Student: The target is the YciI family protein from Gulosibacter sediminis: MPQYIIYFNQQWVSEHSLEWFAERGPLAAAVVEEMRKAGVLIFAAGVDDRVDAAVTAEPTGAGAKITNGLFAESEQHLGGLTLIEVADDAAAADWGGRLAEACGWPQQIRRVD

The starting minibinder is: MKTLKERVEELKEKLKKKPPDLAGLFEFFLNGFEKGLEKVDENDEKAEKLVRRFERFFEAYLQ

Predicted complex (target, then binder):
């Protein structure tokens, strides 16, 4: 069965109130729990939003160059991901849509195999 | 008496004891909430109700 990544970037999360996060957190967790109960969930996690705590590794041909922070050419930063195994694109889009509604921001759905 | 910030930190520690995929996105939202909470008075009644909402959800579904 094919696998899909459902992800969002930090830049897709607009400014939100304390009430928003408190309301939406449980809703998003409930969708992930539904994925688990349906047997489709492989993994879900939020990514550390401290971009300055990240490191970048770049090839040099003679060993990696390690620098602090995100890769400078990227304006989009991964915020979270959900990995699922479902029958087809339509099933993945259904789960991704439910997650997008629960979070209140876009989710990108892409096949991984 | 625990502060609101301490109650949120306690939830985060409890989440670390759960399978990562169960606690995954819930922790992301809790982290966003925690950052906003740093700008609010510890006696703020709305903030307290919101912390209690996170606590009730954890108790009901993630414990």
């Amino acid at each position: 069965m094919p696998q899909y990544i459902i992800y969002f970037n930090q830049q897709w999360v607009s400014e939100h109130s304390l009430e928003w996060f408190a309301e939406r957190g449980p809703l998003a967790a409930a969708v992930v729990e539904e994925m688990r109960k349906a047997g489709v969930l492989i993994f879900a996690a939020g990514v550390d939003d401290r971009v300055d705590a990240a490191v970048t590794a770049e090839p040099t041909g003679a060993g990696a160059k390690i620098t602090n922070g995100l890769f400078a050419e990227s304006e989009q930063h991964l915020g979270g991901l959900t990995l699922i195994e479902v029958a087809d694109d339509a099933a993945a889009a259904d789960w991704g849509g439910r997650l997008a509604e629960a979070c209140g921001w876009p989710q990108q759905i892409r096949r991984v195999d | 008496m625990k502060t609101l910030k301490e109650r949120v930190e306690e939830l985060k520690e409890k989440l670390k004891k759960k399978p990562p995929d169960l606690a995954g996105l819930f922790e992301f939202f809790l982290n966003g909430f925690e950052k906003g909470l740093e700008k609010v008075d510890e006696n703020d009644e709305k903030a307290e109700k919101l912390v209690r909402r996170f606590e009730r959800f954890f108790e009901a579904y993630l414990q």

All structures and binding effects here are predicted from modelled interfaces, not measured.

Would F33V/F57M leave the binder holding the target any differently?

Tutor: Yes, more weakly, by prediction. Binder F33, in helix 2, rests on target L18 and A22, and F57, in helix 3, on target P26 and A29. The variant has no reliable pose, perhaps because these replacements cover less nonpolar surface than the rings.

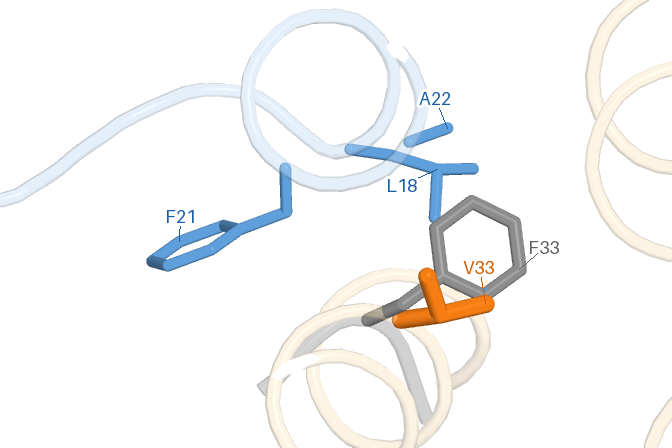
F33V near target L18, F21 and A22, with the old side chain gray, the new one orange and target residues blue. Each close-up shows one of several predicted models, with close polar atoms joined by dashes; a bond that most other predictions lack is treated as absent in the text.

Student: Is it correct to say that F29L/F57Q outperforms the baseline, still the starting sequence?

Tutor: No, it is predicted to underperform, and its placement is uncertain. F29, in helix 2, nestles among target F21, R24, G25, A28, C103 and W105. Leucine may underfill that site, but F57 also turns polar.

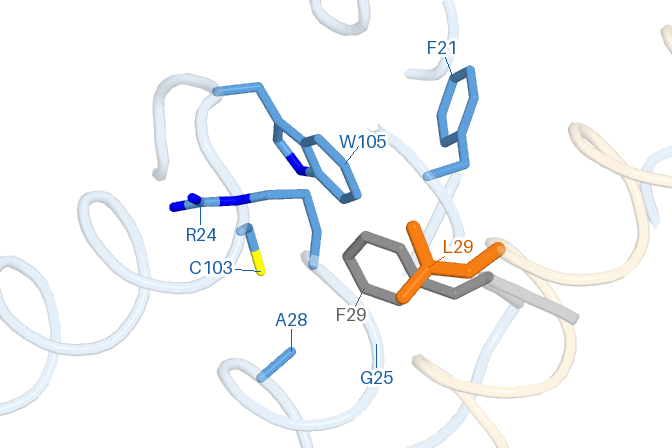
F29L near target F21, C103 and W105.

Student: Does L22V/L25M strengthen binding?

Tutor: Yes, in the prediction, and it becomes the baseline. In helix 2, position 22 trades target R36 for A29, V32 and E33. L25 only skims the target, whereas M25 settles against its A28 and V32. Flexible methionine may fit this nonpolar patch better, though either substitution could be responsible.

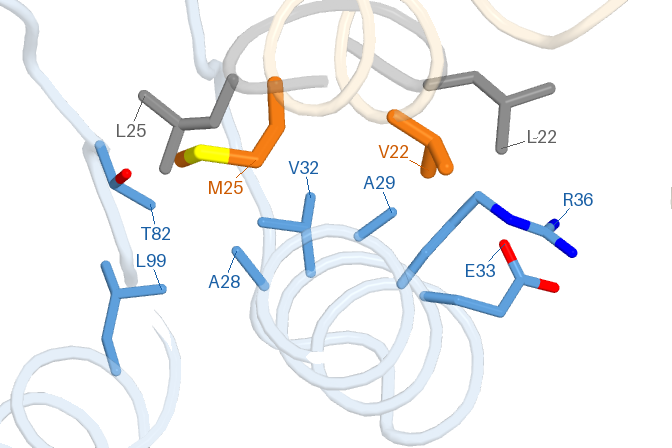
L22V/L25M near target A28, A29, V32 and E33.

Student: Would F28H/K46S change binding?

Tutor: Yes, it is predicted to be much weaker, with no dependable pose. F28, in helix 2, contacts target F8, V13 and W105, greasy surroundings that probably suit polar histidine poorly. Serine also cannot form the salt bridge from K46, in helix 3, to target E19.

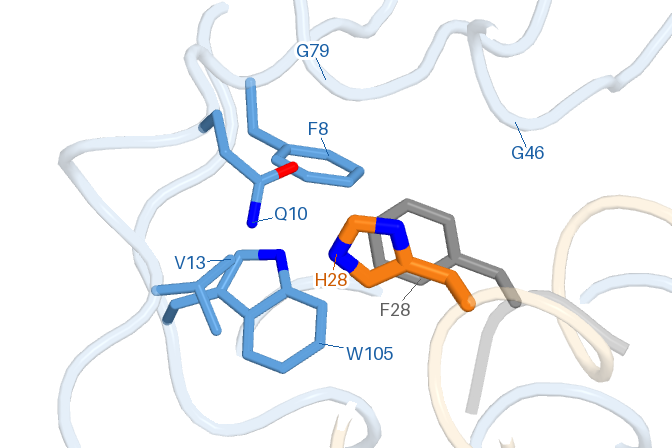
F28H near target F8, V13 and W105.

Student: Does K35L/L37A outperform the baseline?

Tutor: No, it underperforms in the model. Both sit in helix 2. Leucine gives up K35's salt bridge to target D49, and alanine hardly reaches target L18, which L37 leans against. Either loss could matter.

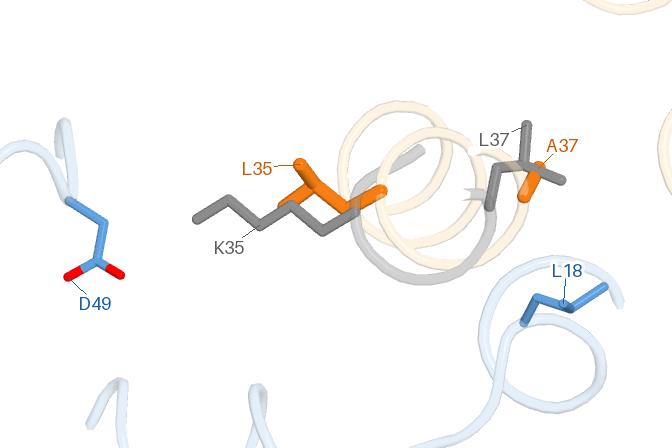
K35L/L37A near target D49 and L18.

Student: Does M25Q/F26N strengthen binding?

Tutor: No, predicted binding gets far weaker, and no clear pose emerges. M25 meets target A28 and V32, while its helix 2 neighbour F26 covers target G25, P26 and A29. Burying polar amides against these nonpolar surfaces is probably costly.

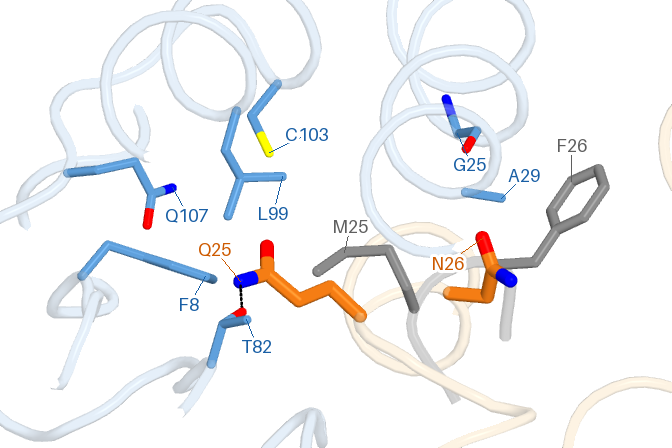
M25Q/F26N near target G25, A29 and L99.

Student: Would F26Y/L50F make any difference?

Tutor: Essentially none is predicted, so the baseline stays. Y26 keeps the contacts of F26. In helix 3, F50 retains L50's contacts with target E19 and A22 but loses L18. Both remain bulky and largely nonpolar, which may explain the tolerance.

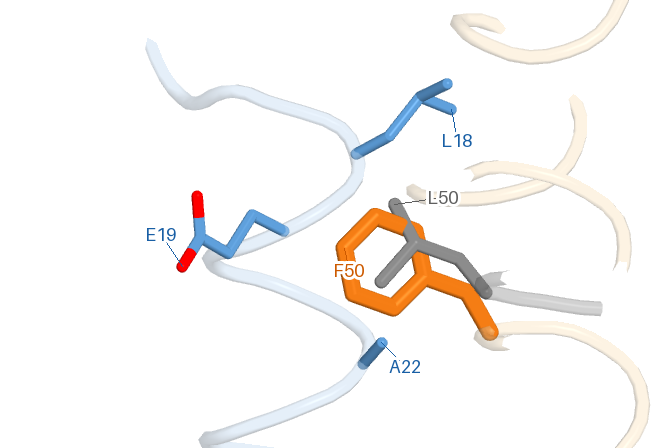
L50F near target L18, E19 and A22.

Student: Is it correct that F29T/F57Y beats the baseline?

Tutor: No, it is predicted to fall far short, without a trustworthy pose. Small, polar threonine seems a poor replacement for F29's ring between target F21 and W105. The hydroxyl added at position 57, beside target P26, could contribute too.

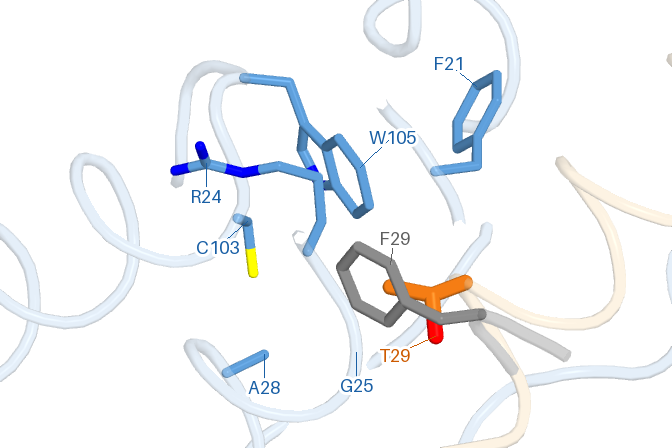
F29T near target F21, C103 and W105.

Student: Does L37V/K46E strengthen binding?

Tutor: No, computed binding is much weaker and the pose is unresolved. Valine is shorter and less helix-friendly than L37, which touches target L18. Glutamate reverses the charge that pairs with target E19. This design cannot separate their effects.

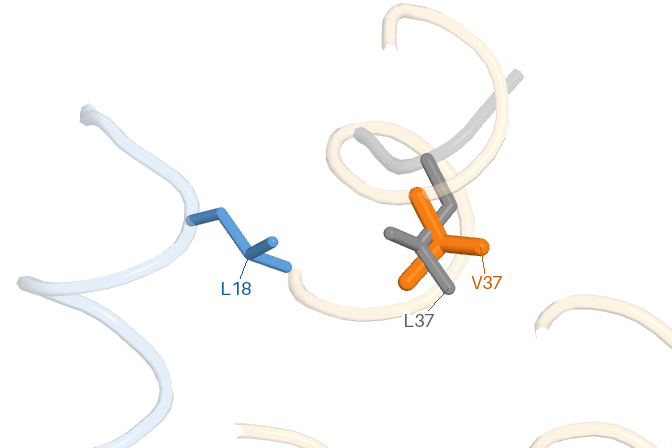
L37V near target L18.

Student: Would L50R/F54W alter binding?

Tutor: Yes, the model makes it far weaker and cannot place it reliably. L50 and F54, both in helix 3, converge on target A22. Arginine brings charge to a largely nonpolar contact, and tryptophan may be too bulky.

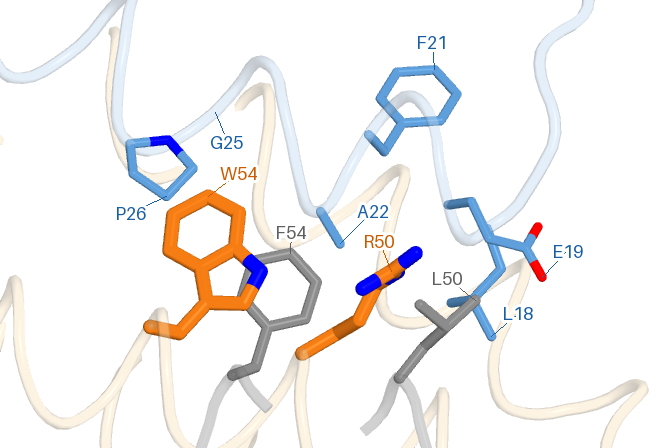
L50R/F54W near target L18, F21 and A22.

Student: Does G36L/R53I outperform the baseline?

Tutor: Yes, it is predicted to, and both substitutions carry forward. G36, in helix 2, only brushes target L18, whereas leucine reaches S17, L18 and F21. In helix 3, I53 meets target A22, where R53 has no lasting contact. Added nonpolar packing plausibly helps, and leucine also favors a helix more than glycine does.

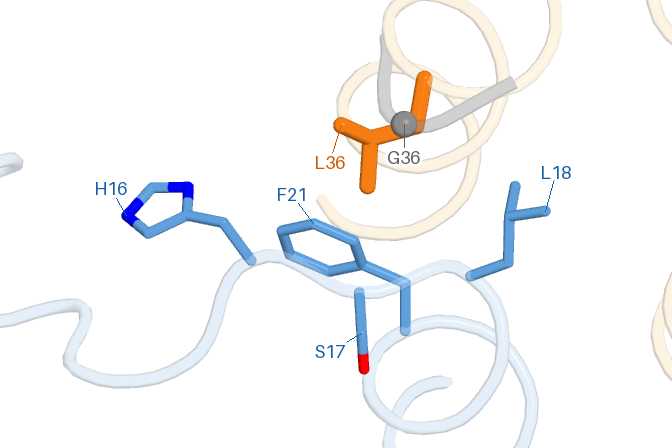
G36L near target S17, L18 and F21.

Student: Does K46E/K49R strengthen binding?

Tutor: Yes, predicted binding strengthens, making this the baseline. Neither helix 3 lysine holds a stable target contact by now. E46 sits near the like-charged target E19, which R49 merely grazes, so these contacts don't explain the gain. Elsewhere, binder D21 gains a hydrogen bond to the backbone of target A44. Tolerance of E46 here casts suspicion on L37V in the earlier pairing, though the background differs.

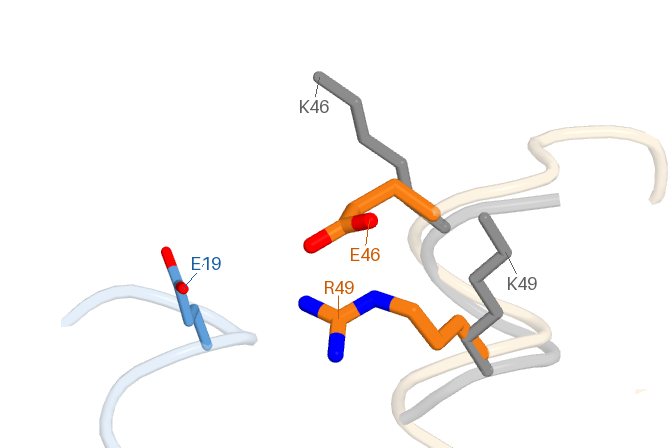
K46E/K49R near target E19.

Student: Would D21Q/F57E bind any differently?

Tutor: Yes, much more weakly, the model predicts. D21, in helix 2, touches target L41 and hydrogen-bonds to A44 on a target strand. Q21 loses those bonds and makes only glancing contact, perhaps because it is too long. E57 keeps target P26 but loses A29.

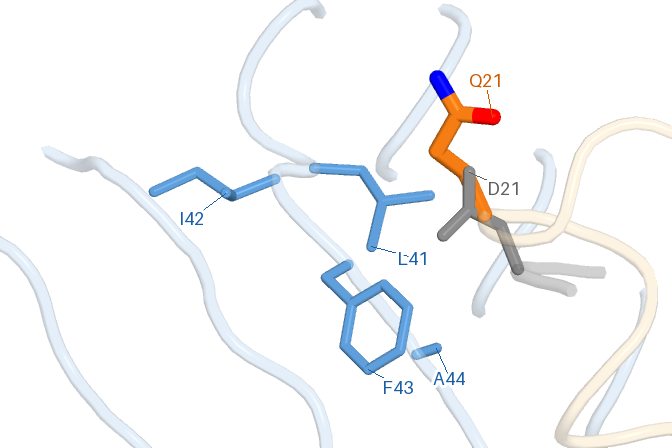
D21Q near target L41 and A44.

Student: Is it correct that F29I/V40L outperforms the baseline?

Tutor: No, it is predicted to do far worse, with no settled pose. V40, in a loop, scarcely contacts target L18, so suspicion falls on F29I. Isoleucine is hydrophobic but lacks the flat ring that seems to suit target F21 and W105.

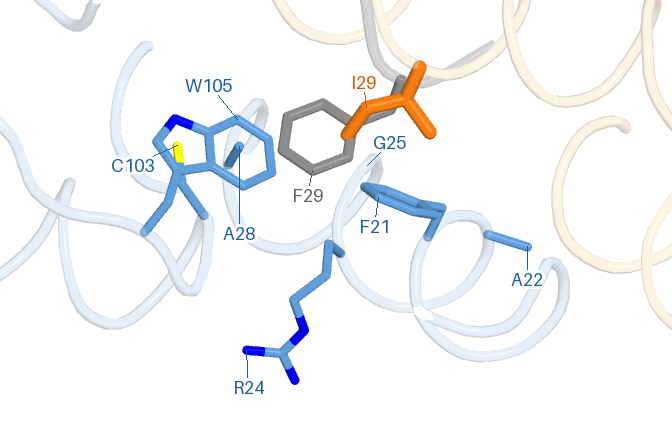
F29I near target F21, C103 and W105.

Student: Does D21F/F54W strengthen binding?

Tutor: No, it weakens greatly in the prediction, and the pose is uncertain. Phenylalanine's side chain cannot hydrogen-bond to target A44, and tryptophan may crowd target F21 and A22, where F54 sits.

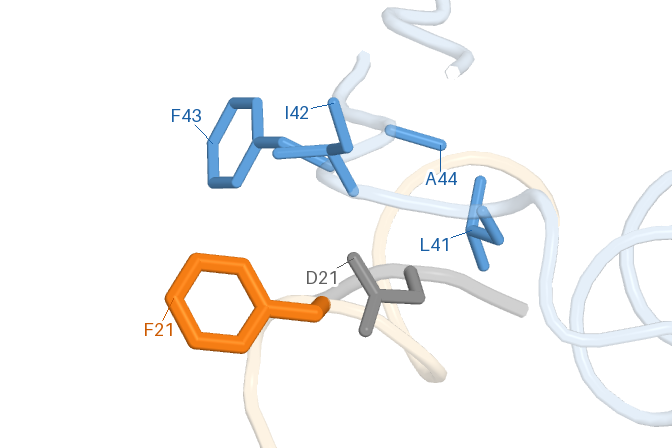
D21F near target L41, F43 and A44.

Student: Would I53L/F54Y change binding?

Tutor: Yes, it is predicted to be far weaker. L53 gains firmer contact with target P26. Y54 hydrogen-bonds to the backbone of target A22 and reaches P26, but leaves F21. Binder D21 also loses a hydrogen bond to target A44. The new contacts may not repay those losses.

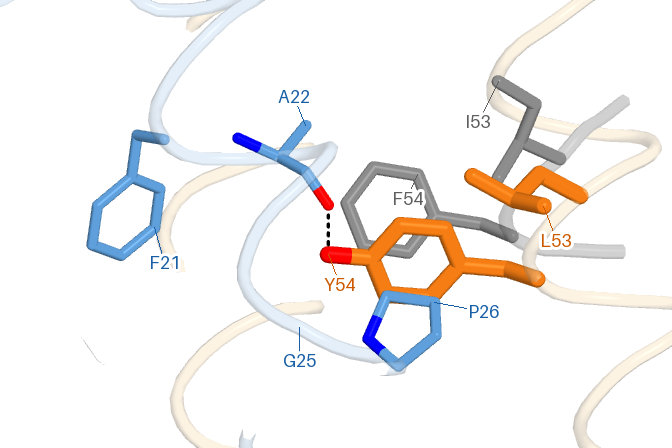
I53L/F54Y near target F21, A22 and P26.

Student: Does F33L/K35R outperform the baseline?

Tutor: No, it underperforms in the model. R35 preserves the salt bridge to target D49 and adds contact with L18. L33 keeps target A22 but loses L18 and F21, making the missing ring the likelier cause.

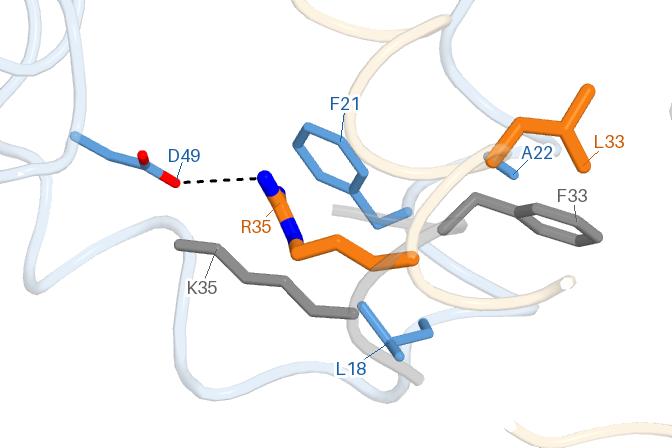
F33L/K35R near target L18, F21, A22 and D49.

Student: Does F33I/L50D strengthen binding?

Tutor: No, predicted binding drops sharply, leaving no convincing pose. The ring at 33 is gone again, and aspartate puts a negative charge where L50 lies against target L18, A22 and the acidic E19. Both could hurt.

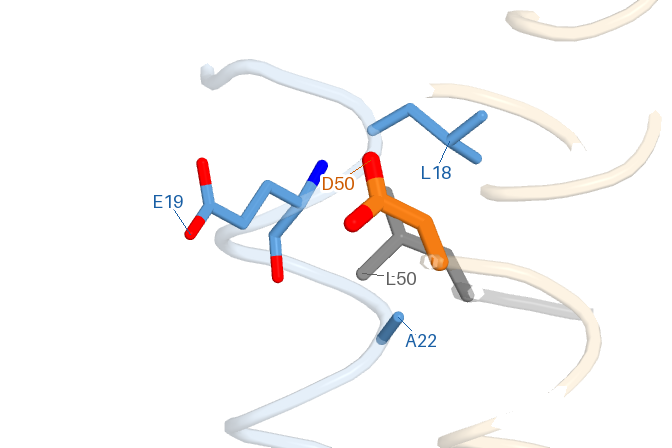
L50D near target L18, E19 and A22.

Student: Would M25Y/A47L leave binding any different?

Tutor: Yes, weaker by prediction. Y25 keeps target V32 and L99, adds F8 and A44, and hydrogen-bonds to T82, but loses A28. L47, in helix 3, just skims target L18, where alanine has no consistent contact. Binder D21 loses a hydrogen bond to target A44, so the ring may disturb the neighbouring fit.

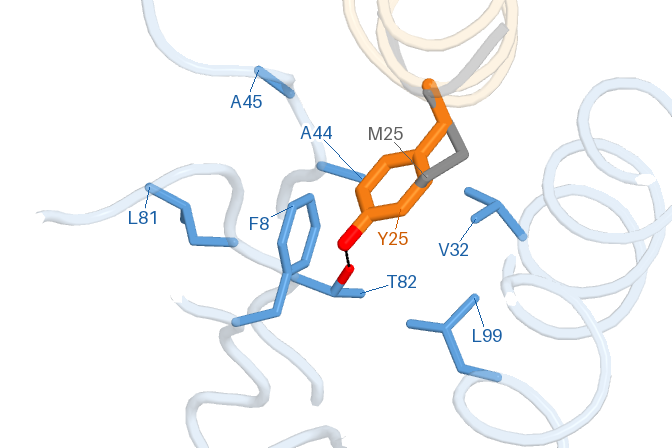
M25Y near target F8, V32, T82 and L99.

Student: Which design is best overall?

Tutor: The one carrying L22V/L25M/G36L/K46E/K49R/R53I, predicted to bind far better than the start, with a confidently modelled interface. Its sequence is: MKTLKERVEELKEKLKKKPPDVAGMFEFFLNGFEKLLEKVDENDEEAERLVRIFERFFEAYLQ

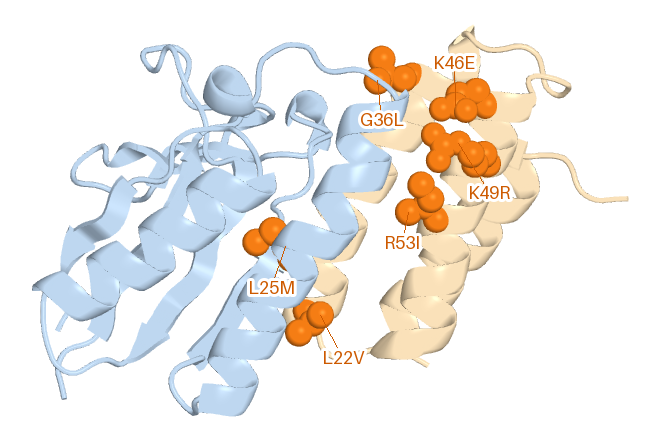
The final complex, with the target pale blue, the binder pale orange and side chains that differ from the start as orange spheres.

Student: What does this target want from a binder?

Tutor: The predictions favor a broad hydrophobic face, though the substitutions come in pairs, so individual preferences are inferences. Helix 2 carries most of it, with phenylalanines at binder positions 28, 29 and 33 against target F8, W105, F21 and L18. Around them, the predictions favor valine at 22, methionine at 25, an aromatic at 26 and leucines at 36 and 37. In helix 3 they favor a bulky nonpolar residue at 50 and phenylalanines at 54 and 57, along target A22, P26 and A29. The favored polar anchors are D21, bonded to target A44, and a positive charge at 35 facing target D49.

They argue against shrinking the central rings, burying polar or charged groups in the nonpolar face, and enlarging positions 21 or 54. Extra contacts alone are no guarantee of better predicted binding.